# Mutational study of a minibinder against TsaE

The target was the bacterial tRNA threonylcarbamoyladenosine biosynthesis protein TsaE.

Target sequence: MGERLKVKGKKKSEIRNPKSETFHTSSPEETLELGRKIGEGLKVGDVVALTGELGTGKTLFTQGLVQGLGVKGYVKSPSFTIVNKYEGSLPVYHLDLYRLGDVNEIYELGIEEYLYGDGVCIIEWAEKAYSFLPHGYLLIKFFYTGERTRKIEITQR

Starting binder sequence: MEKKGYAFIIDLKKEDGSLYRAFIYIKEIDYGGKKKWLLKIFIAMLSPKPRKKMSLKKIIDKEEIIKIINETIKKALQ

In silico complex, binder last:
């Protein structure tokens, strides 16, 4: 599933409307599994930007992503740390910007070093930092569609 | 009392068409009882492949800020 987010064609100067692929999940287990499939396809330098309302499954999807990247064990909840680091098949940086209210706080953190770094960077609440993101990132939007159901929209930017 | 920093994100283009982004952060600080400025610069290619990148962190006088920014950008784009 993650390998289907490709830009085809030769008109680089006209790449302004990236194609989205939409997934519907019927359970938390399906959301986790989608994350795992996407994680398996990630490579050094990839950035995954997650947006959506609180409780829509971004963190659960992240657990899937890091599992797909070969991180052993369970991903623990952030302990109020904005950056979590994991070692899978390659370095994995998990950023959660939920608690940041001021853009200057984001600049002071130096998150560009993770986003442009030597591993995979997964950023929750990425809308607070869109101007930081390199080309070619995956934008993943999460929407409620029911109590246990979600719509997950994946766009390569 | 805490001084606020100023941040700039600047997109840069080399003659070969490759794109870079510079993250520039400037903050007035008290350094040894004198007013100094923390300057942080991070410049990286925007492409998704492993990226050429450069960083600089210095504590400097106000008059040096523009010169060092320009020198760092020129070096990164060489």
């Amino acid at each position: 599933m993650g390998e289907r987010l490709k830009v085809k064609g030769k008109k680089k100067s006209e790449i302004r409307n990236p194609k989205s692929e939409t997934f519907h999940t019927s359970s938390p287990e399906e959301t986790l599994e989608l994350g795992r499939k996407i994680g398996e396809g990630l490579k050094v330098g990839d950035v995954v930007a997650l947006t959506g309302e609180l409780g829509t499954g971004k963190t659960l999807f992240t657990q899937g992503l890091v599992q797909g990247l070969g991180v052993k064990g369970y991903v623990k909840s952030p302990s109020f740390t904005i950056v979590n680091k994991y070692e899978g098949s390659l370095p994995v940086y998990h950023l959660d910007l939920y608690r940041l209210g001021d853009v200057n706080e984001i600049y002071e953190l130096g998150i560009e070093e993770y986003l442009y770094g030597d591993g995979v960077c997964i950023i929750e609440w990425a809308e607070k930092a869109y101007s930081f993101l390199p080309h070619g990132y995956l934008l993943i939007k999460f929407f409620y569609t029911g109590e246990r159901t979600r719509k997950i929209e994946i766009t390569q930017r | 009392m805490e001084k606020k920093g100023y941040a700039f994100i600047i997109d840069l283009k080399k003659e070969d068409g490759s794109l870079y982004r510079a993250f520039i952060y400037i903050k007035e600080i008290d350094y040894g009882g004198k007013k100094k400025w923390l300057l942080k610069i991070f410049i990286a290619m925007l492409s998704p492949k492993p990226r050429k990148k450069m960083s600089l962190k210095k504590i400097i006088d106000k008059e040096e800020i523009i010169k060092i920014i320009n020198e760092t950008i020129k070096k990164a784009l060489q």

Every structure described here, and every gain, loss or lack of change, was estimated by computation rather than measured.

## Mutant 1: F42K and P48T

Together, F42K and P48T were predicted to be severely damaging relative to the starting design, which stayed the incumbent (the best design so far). Binder Phe42, on strand 3, had rested against target Glu112, Glu113 and Tyr116, whereas the binder's loop residue Pro48 had made no lasting contact. The mutant could not be placed confidently on the target. Lysine might seem suited to two glutamates, but it probably could not replace the ring's broad packing surface.

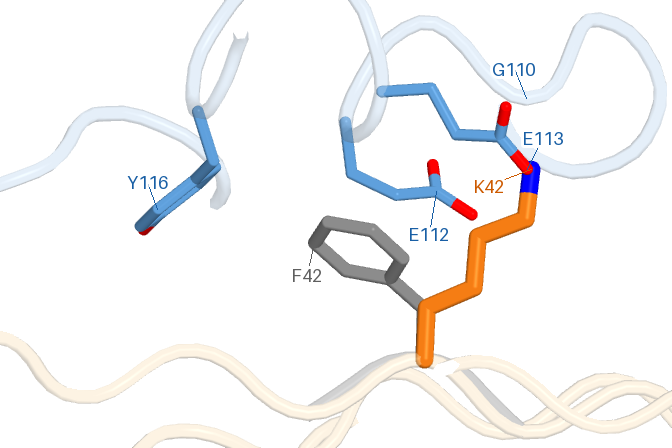
F42K overlaid on the incumbent's pose, with the old side chain in gray, the new one in orange, and target Gly110, Glu112, Glu113 and Tyr116 in blue. Here and below, any dashes link polar atoms that lie close in one sampled model; the description keeps to bonds found in a majority of the models.

## Mutant 2: K40R and F42Y

The pair K40R and F42Y was computed to be strongly unfavorable. On binder strand 3, Lys40 had only grazed target Tyr107 and Glu108, while Phe42 had lain against target Glu112, Glu113 and Tyr116. Although both mutations were conservative, no reliable binding mode emerged. The added hydroxyl may have lacked room, but the bulkier arginine could also have contributed.

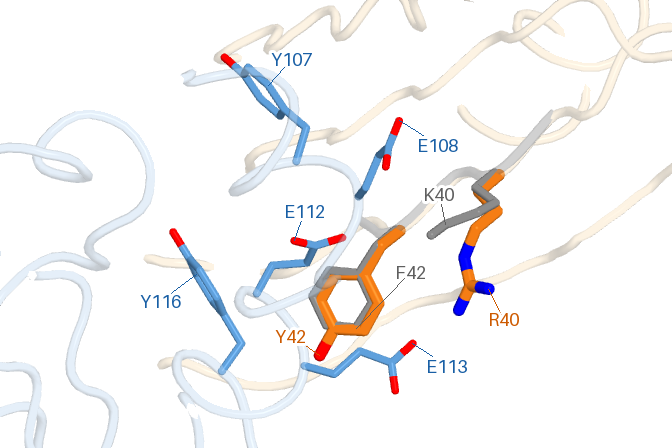
F42Y and K40R superimposed on the incumbent's pose, with target Tyr107, Glu108, Glu112, Glu113 and Tyr116.

## Mutant 3: F42Y and A44K

Combining F42Y with A44K was predicted to destabilize the complex greatly. Binder Phe42 and Ala44, neighbors on one face of strand 3, had both contacted target Tyr116, and the mutant's position was uncertain. Alanine lets an aromatic ring approach a sheet closely, so a long, charged lysine may have crowded that target tyrosine.

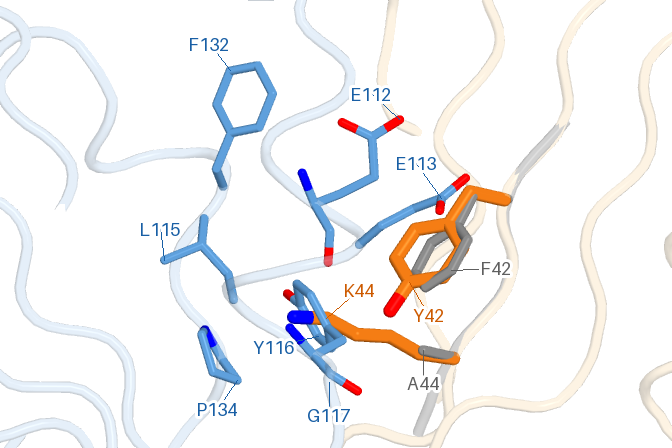
F42Y and A44K on the incumbent's pose, among target residues including Glu112, Glu113, Tyr116 and Phe132.

## Mutant 4: K40T and L46F

K40T with L46F was predicted to be damaging, though less so than the preceding pairs. Binder Leu46 had reached from a loop to target Tyr116 and His135, while binder Lys40 had made only glancing contacts. The new side chains could not be located with confidence. A rigid phenyl ring may have fitted the leucine's space poorly, or threonine may have removed a useful charge near target Glu108.

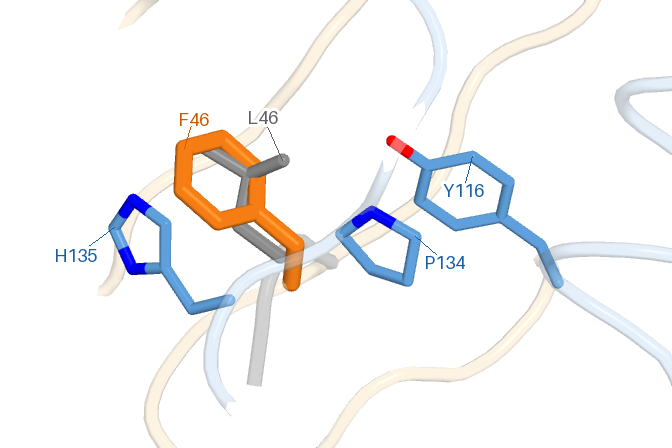
L46F laid over the incumbent's pose, beside target Tyr116, Pro134 and His135.

## Mutant 5: R21I and F23N

On binder strand 2, R21I and F23N were computed to be highly unfavorable. Arg21 had hydrogen-bonded to the backbone of target Ser131 and Leu133, and binder Phe23 had nestled among target Glu112, Tyr116 and Phe132. No dependable complex was obtained. Isoleucine has no side-chain donor and asparagine offers little nonpolar surface, so both kinds of interaction were probably lost.

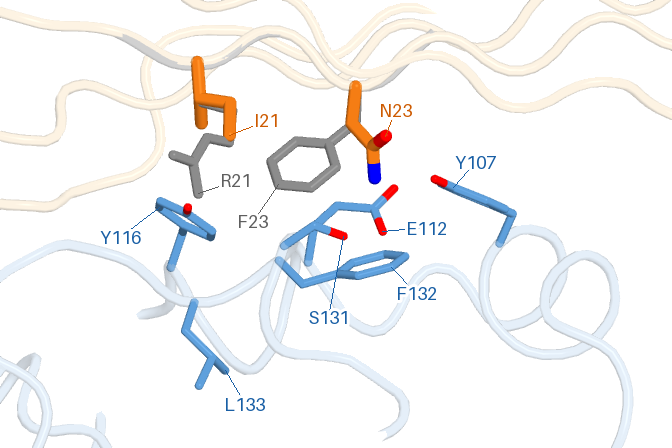
R21I and F23N mapped onto the incumbent's pose, with target Tyr107, Glu112, Tyr116, Ser131, Phe132 and Leu133.

## Mutant 6: L19K and P48N

L19K and P48N were predicted to be tolerated, with essentially no change, and were not carried forward. Binder Leu19, on strand 2, had brushed target His135; its replacement sat near the like charge of target Lys10, apparently at little net cost. Binder loop position 48 had no persistent contact as either proline or asparagine. Both sites appeared peripheral.

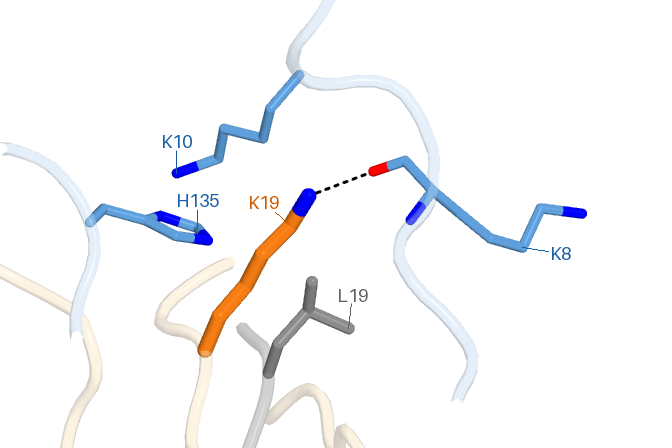
L19K with target Lys8, Lys10 and His135.

## Mutant 7: F23V and F42L

A large destabilization of the complex was predicted for F23V with F42L. These binder phenylalanines, on strands 2 and 3, had shared target Glu112 and Tyr116 as partners, and without them the binder had no well-defined placement. Both replacements were hydrophobic, which suggested that ring size or flatness mattered at one or both positions.

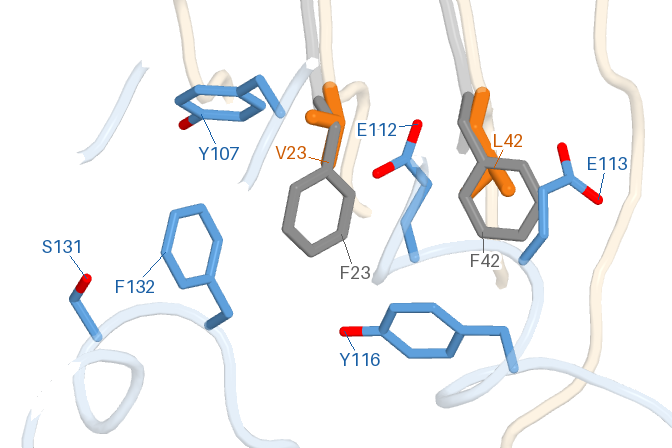
F23V and F42L with target Tyr107, Glu112, Glu113, Tyr116, Ser131 and Phe132.

## Mutant 8: F23W and R51F

The mutant carrying F23W and R51F was computed to be unfavorable. The binder's loop residue Arg51 had hydrogen-bonded to the backbone of target Gly45 and leaned on target Tyr116 and Pro134. The mutant's contacts were unresolved. Phenylalanine could not supply that bond, and tryptophan may have been too large for the space binder Phe23 had filled between target Glu112, Tyr116 and Phe132.

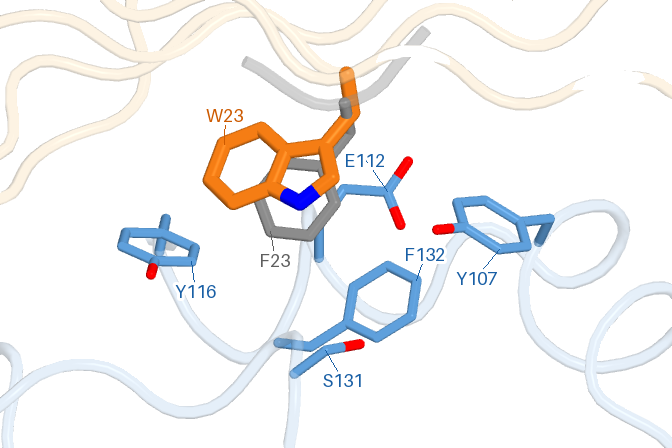
F23W with target Tyr107, Glu112, Tyr116, Ser131 and Phe132.

## Mutant 9: F42N

F42N alone was predicted to be severely damaging. The binder lost the ring that had covered target Glu112, Glu113 and Tyr116, and no convincing arrangement remained. This mutation isolated position 42, where a small amide apparently could not substitute for aromatic packing, despite the polar groups nearby.

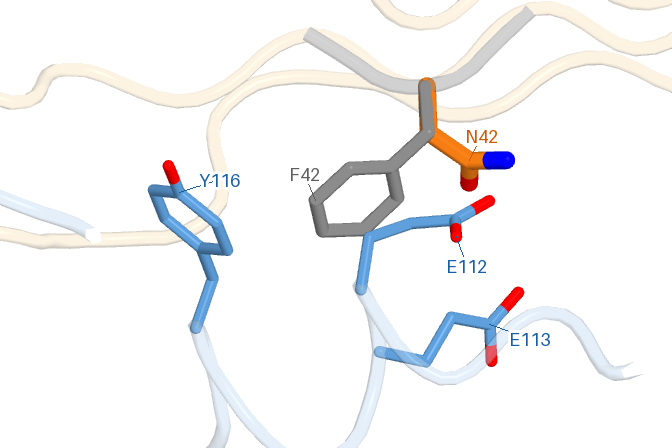
F42N set on the incumbent's pose, facing target Glu112, Glu113 and Tyr116.

## Mutant 10: R21A and F42N

R21A together with F42N was predicted to destabilize the complex markedly. Alanine could not reproduce the bonds from binder Arg21 to the backbone of target Ser131 and Leu133, and the binding geometry was again uncertain. Because F42N had been so costly alone, the result said little about the arginine's own contribution.

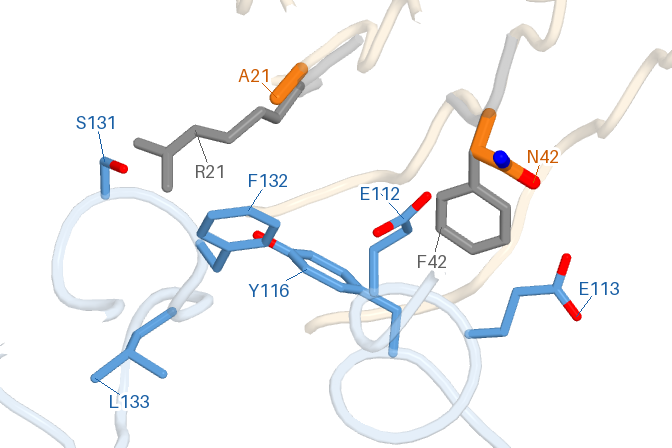
R21A and F42N overlaid on the incumbent's pose, with target Glu112, Glu113, Tyr116, Ser131, Phe132 and Leu133.

## Mutant 11: I9V and F23L

I9V and F23L were jointly computed to be very unfavorable. Binder Ile9, on strand 1, had contacted target Tyr107 and Phe132, sharing the latter with binder Phe23. The mutant yielded no trustworthy placement. Shrinking both side chains may have left a gap beside target Phe132, although their separate effects were unknown.

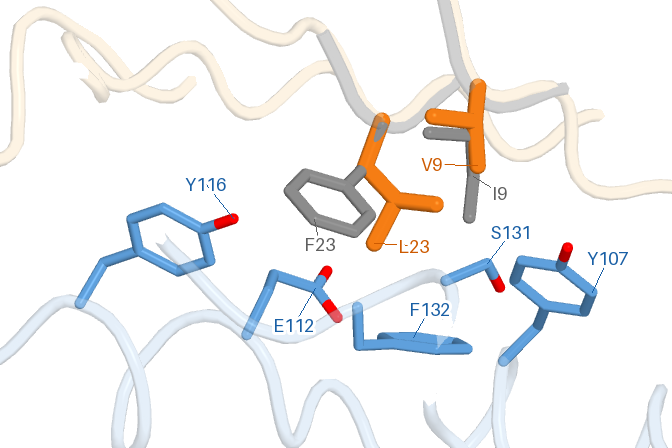
I9V and F23L on the incumbent's pose, near target Tyr107, Glu112, Tyr116, Ser131 and Phe132.

## Mutant 12: K53R

K53R was predicted to be advantageous, and this mutant became the incumbent. On binder strand 4, Lys53 had only skimmed target Tyr116, Gly117 and Asp118. Arg53 hydrogen-bonded to the backbone of target Tyr116 and lay against Gly117, while binder Arg51 gained a bond to the backbone of target His135. With the charge unchanged, the benefit probably came from arginine's longer reach and flat, donor-rich guanidinium group.

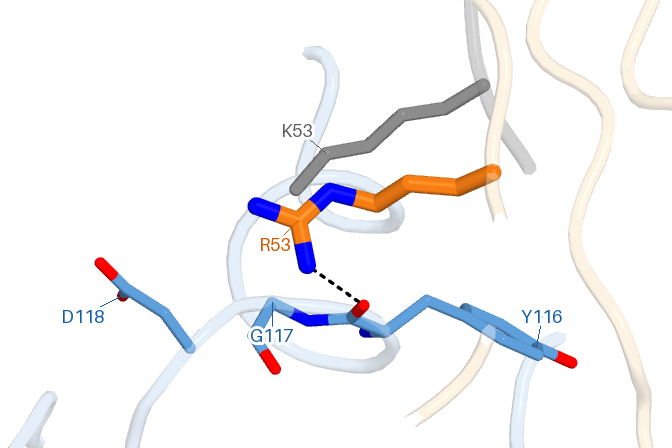
K53R with target Tyr116, Gly117 and Asp118.

## Mutant 13: K27M and K62A

Added to the K53R incumbent, K27M and K62A were predicted to be highly damaging. Binder Lys27, on strand 2, had formed a salt bridge with target Glu108, which methionine scarcely reached. Position 62, in the binder's helix, had no stable target contact before or after.

The binder shifted, and its Lys52 gained a salt bridge with target Glu113. However, binder Ile9, Leu46 and Lys49 lost their packing against target Phe132, His135 and Gly45, respectively. The original salt bridge may have helped keep the sheet aligned.

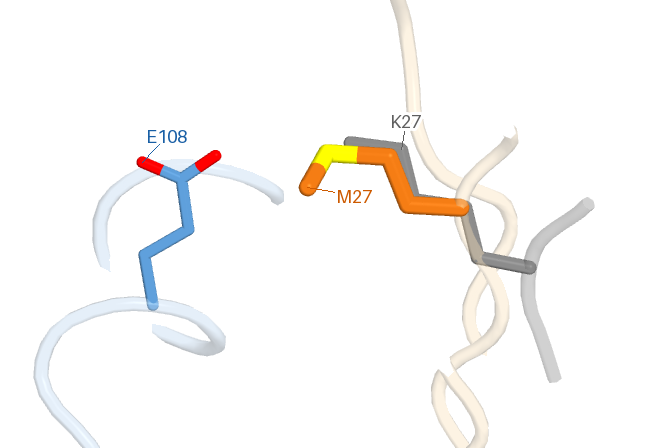
K27M beside target Glu108.

## Mutant 14: K27I

By itself, K27I was predicted to destabilize the complex, and it was not retained. The binder exchanged its salt bridge to target Glu108 for nonpolar contact with target Tyr107 and adopted a different pose. As with methionine, a hydrophobic side chain seemed unable to position the binder as the charge pair had.

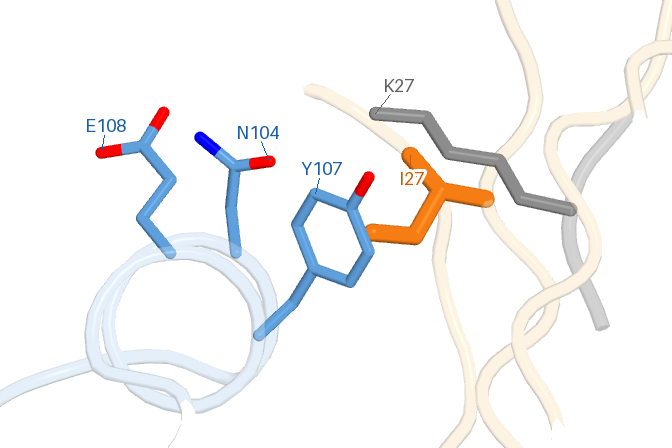
K27I with target Asn104, Tyr107 and Glu108.

## Mutant 15: G5V and L19E

The combination of G5V and L19E was computed to be favorable, and both joined K53R in the incumbent. Before and after, binder position 5 on strand 1 only grazed target Asn104, as binder position 19 did target His135. Elsewhere, binder Arg21 gained a hydrogen bond to target Tyr116 and lost its bond to the backbone of target Ser131.

The local contacts did not explain the gain. Valine may have steadied the strand, or glutamate may have suited the target's nearby lysines.

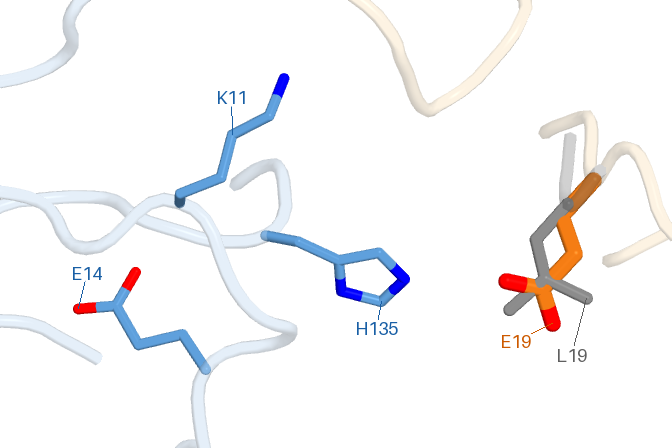
L19E with target Lys11, Glu14 and His135.

## Mutant 16: K40N and F42K

Severe damage was predicted for K40N with F42K, leaving the incumbent unchanged. In that incumbent, binder Lys40 hydrogen-bonded to the backbone of target Glu108, and binder Phe42 still met target Glu112, Glu113 and Tyr116. The mutant could not be positioned reliably. Losing the ring was a likely cause, perhaps compounded by asparagine's shorter reach.

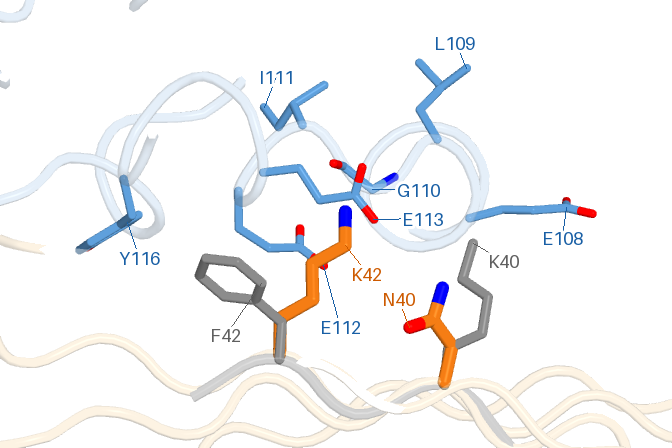
K40N and F42K superimposed on the incumbent's pose, with target Glu108 through Glu113 and Tyr116.

## Mutant 17: I9N and M45Q

I9N and M45Q were predicted to stabilize the complex, and both were kept. Binder Ile9 had rested against target Tyr107, Ser131 and Phe132. Asn9 instead hydrogen-bonded to target Tyr107 through both backbone and side chain, and also bonded to the backbone of target Ser131. On binder strand 3, Met45 had lacked a consistent contact, and Gln45 lightly touched target Tyr116.

Elsewhere, binder Val5 settled against target Asn104, binder Arg21 regained its bond to the backbone of target Ser131, and binder Leu46 formed a main-chain hydrogen bond with the backbone of target His135. The contacts suggested that an amide suited the polar groups around position 9, but neither mutation was tested alone.

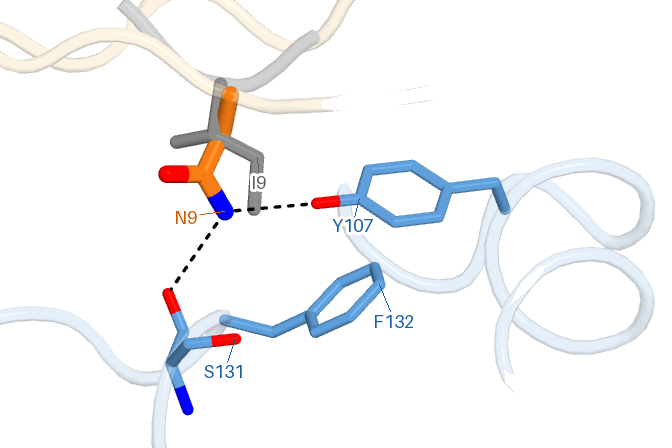
I9N with target Tyr107, Ser131 and Phe132.

## The final design

Mutant 17, carrying G5V, I9N, L19E, M45Q and K53R, was the best design overall. It was computed to be far more favorable than the starting design, and its interface was modelled with confidence.

Final binder sequence: MEKKVYAFNIDLKKEDGSEYRAFIYIKEIDYGGKKKWLLKIFIAQLSPKPRKRMSLKKIIDKEEIIKIINETIKKALQ

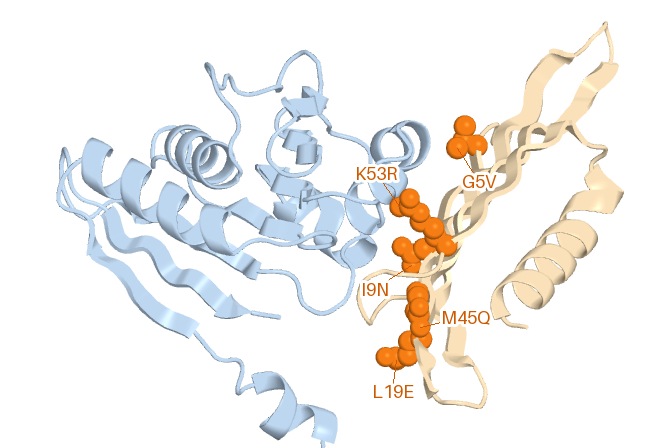
The whole final complex, with the target in pale blue, the binder in pale orange and the side chains that differ from the start as orange spheres.

## What this target wants from a binder

The predictions favored a sheet presenting Phe23 and Phe42 to the target surface around Glu112 and Tyr116, with the binder's small Ala44 alongside. Binder Val5, Ala7 and Tyr25 extended the packing across target Asn104, Tyr107 and Glu108, while binder Leu46 covered target Tyr116 and His135.

Around that core, they favored hydrogen-bond donors able to reach the target's backbone: binder Asn9, Arg21, Lys40, Arg51 and Arg53, of which only Arg53 was shown to help in isolation. Binder Lys49 paired with target Asp46. Lysine was also preferred at binder position 27, although its earlier salt bridge to target Glu108 was not among the final contacts.

The predictions argued against hydrophobic replacements at binder position 27 and, above all, against altering either core phenylalanine. Every mutant that changed one fared worse, even with another aromatic residue, though all except F42N carried a second mutation. The favored approach was to preserve those rings and refine the polar contacts around them.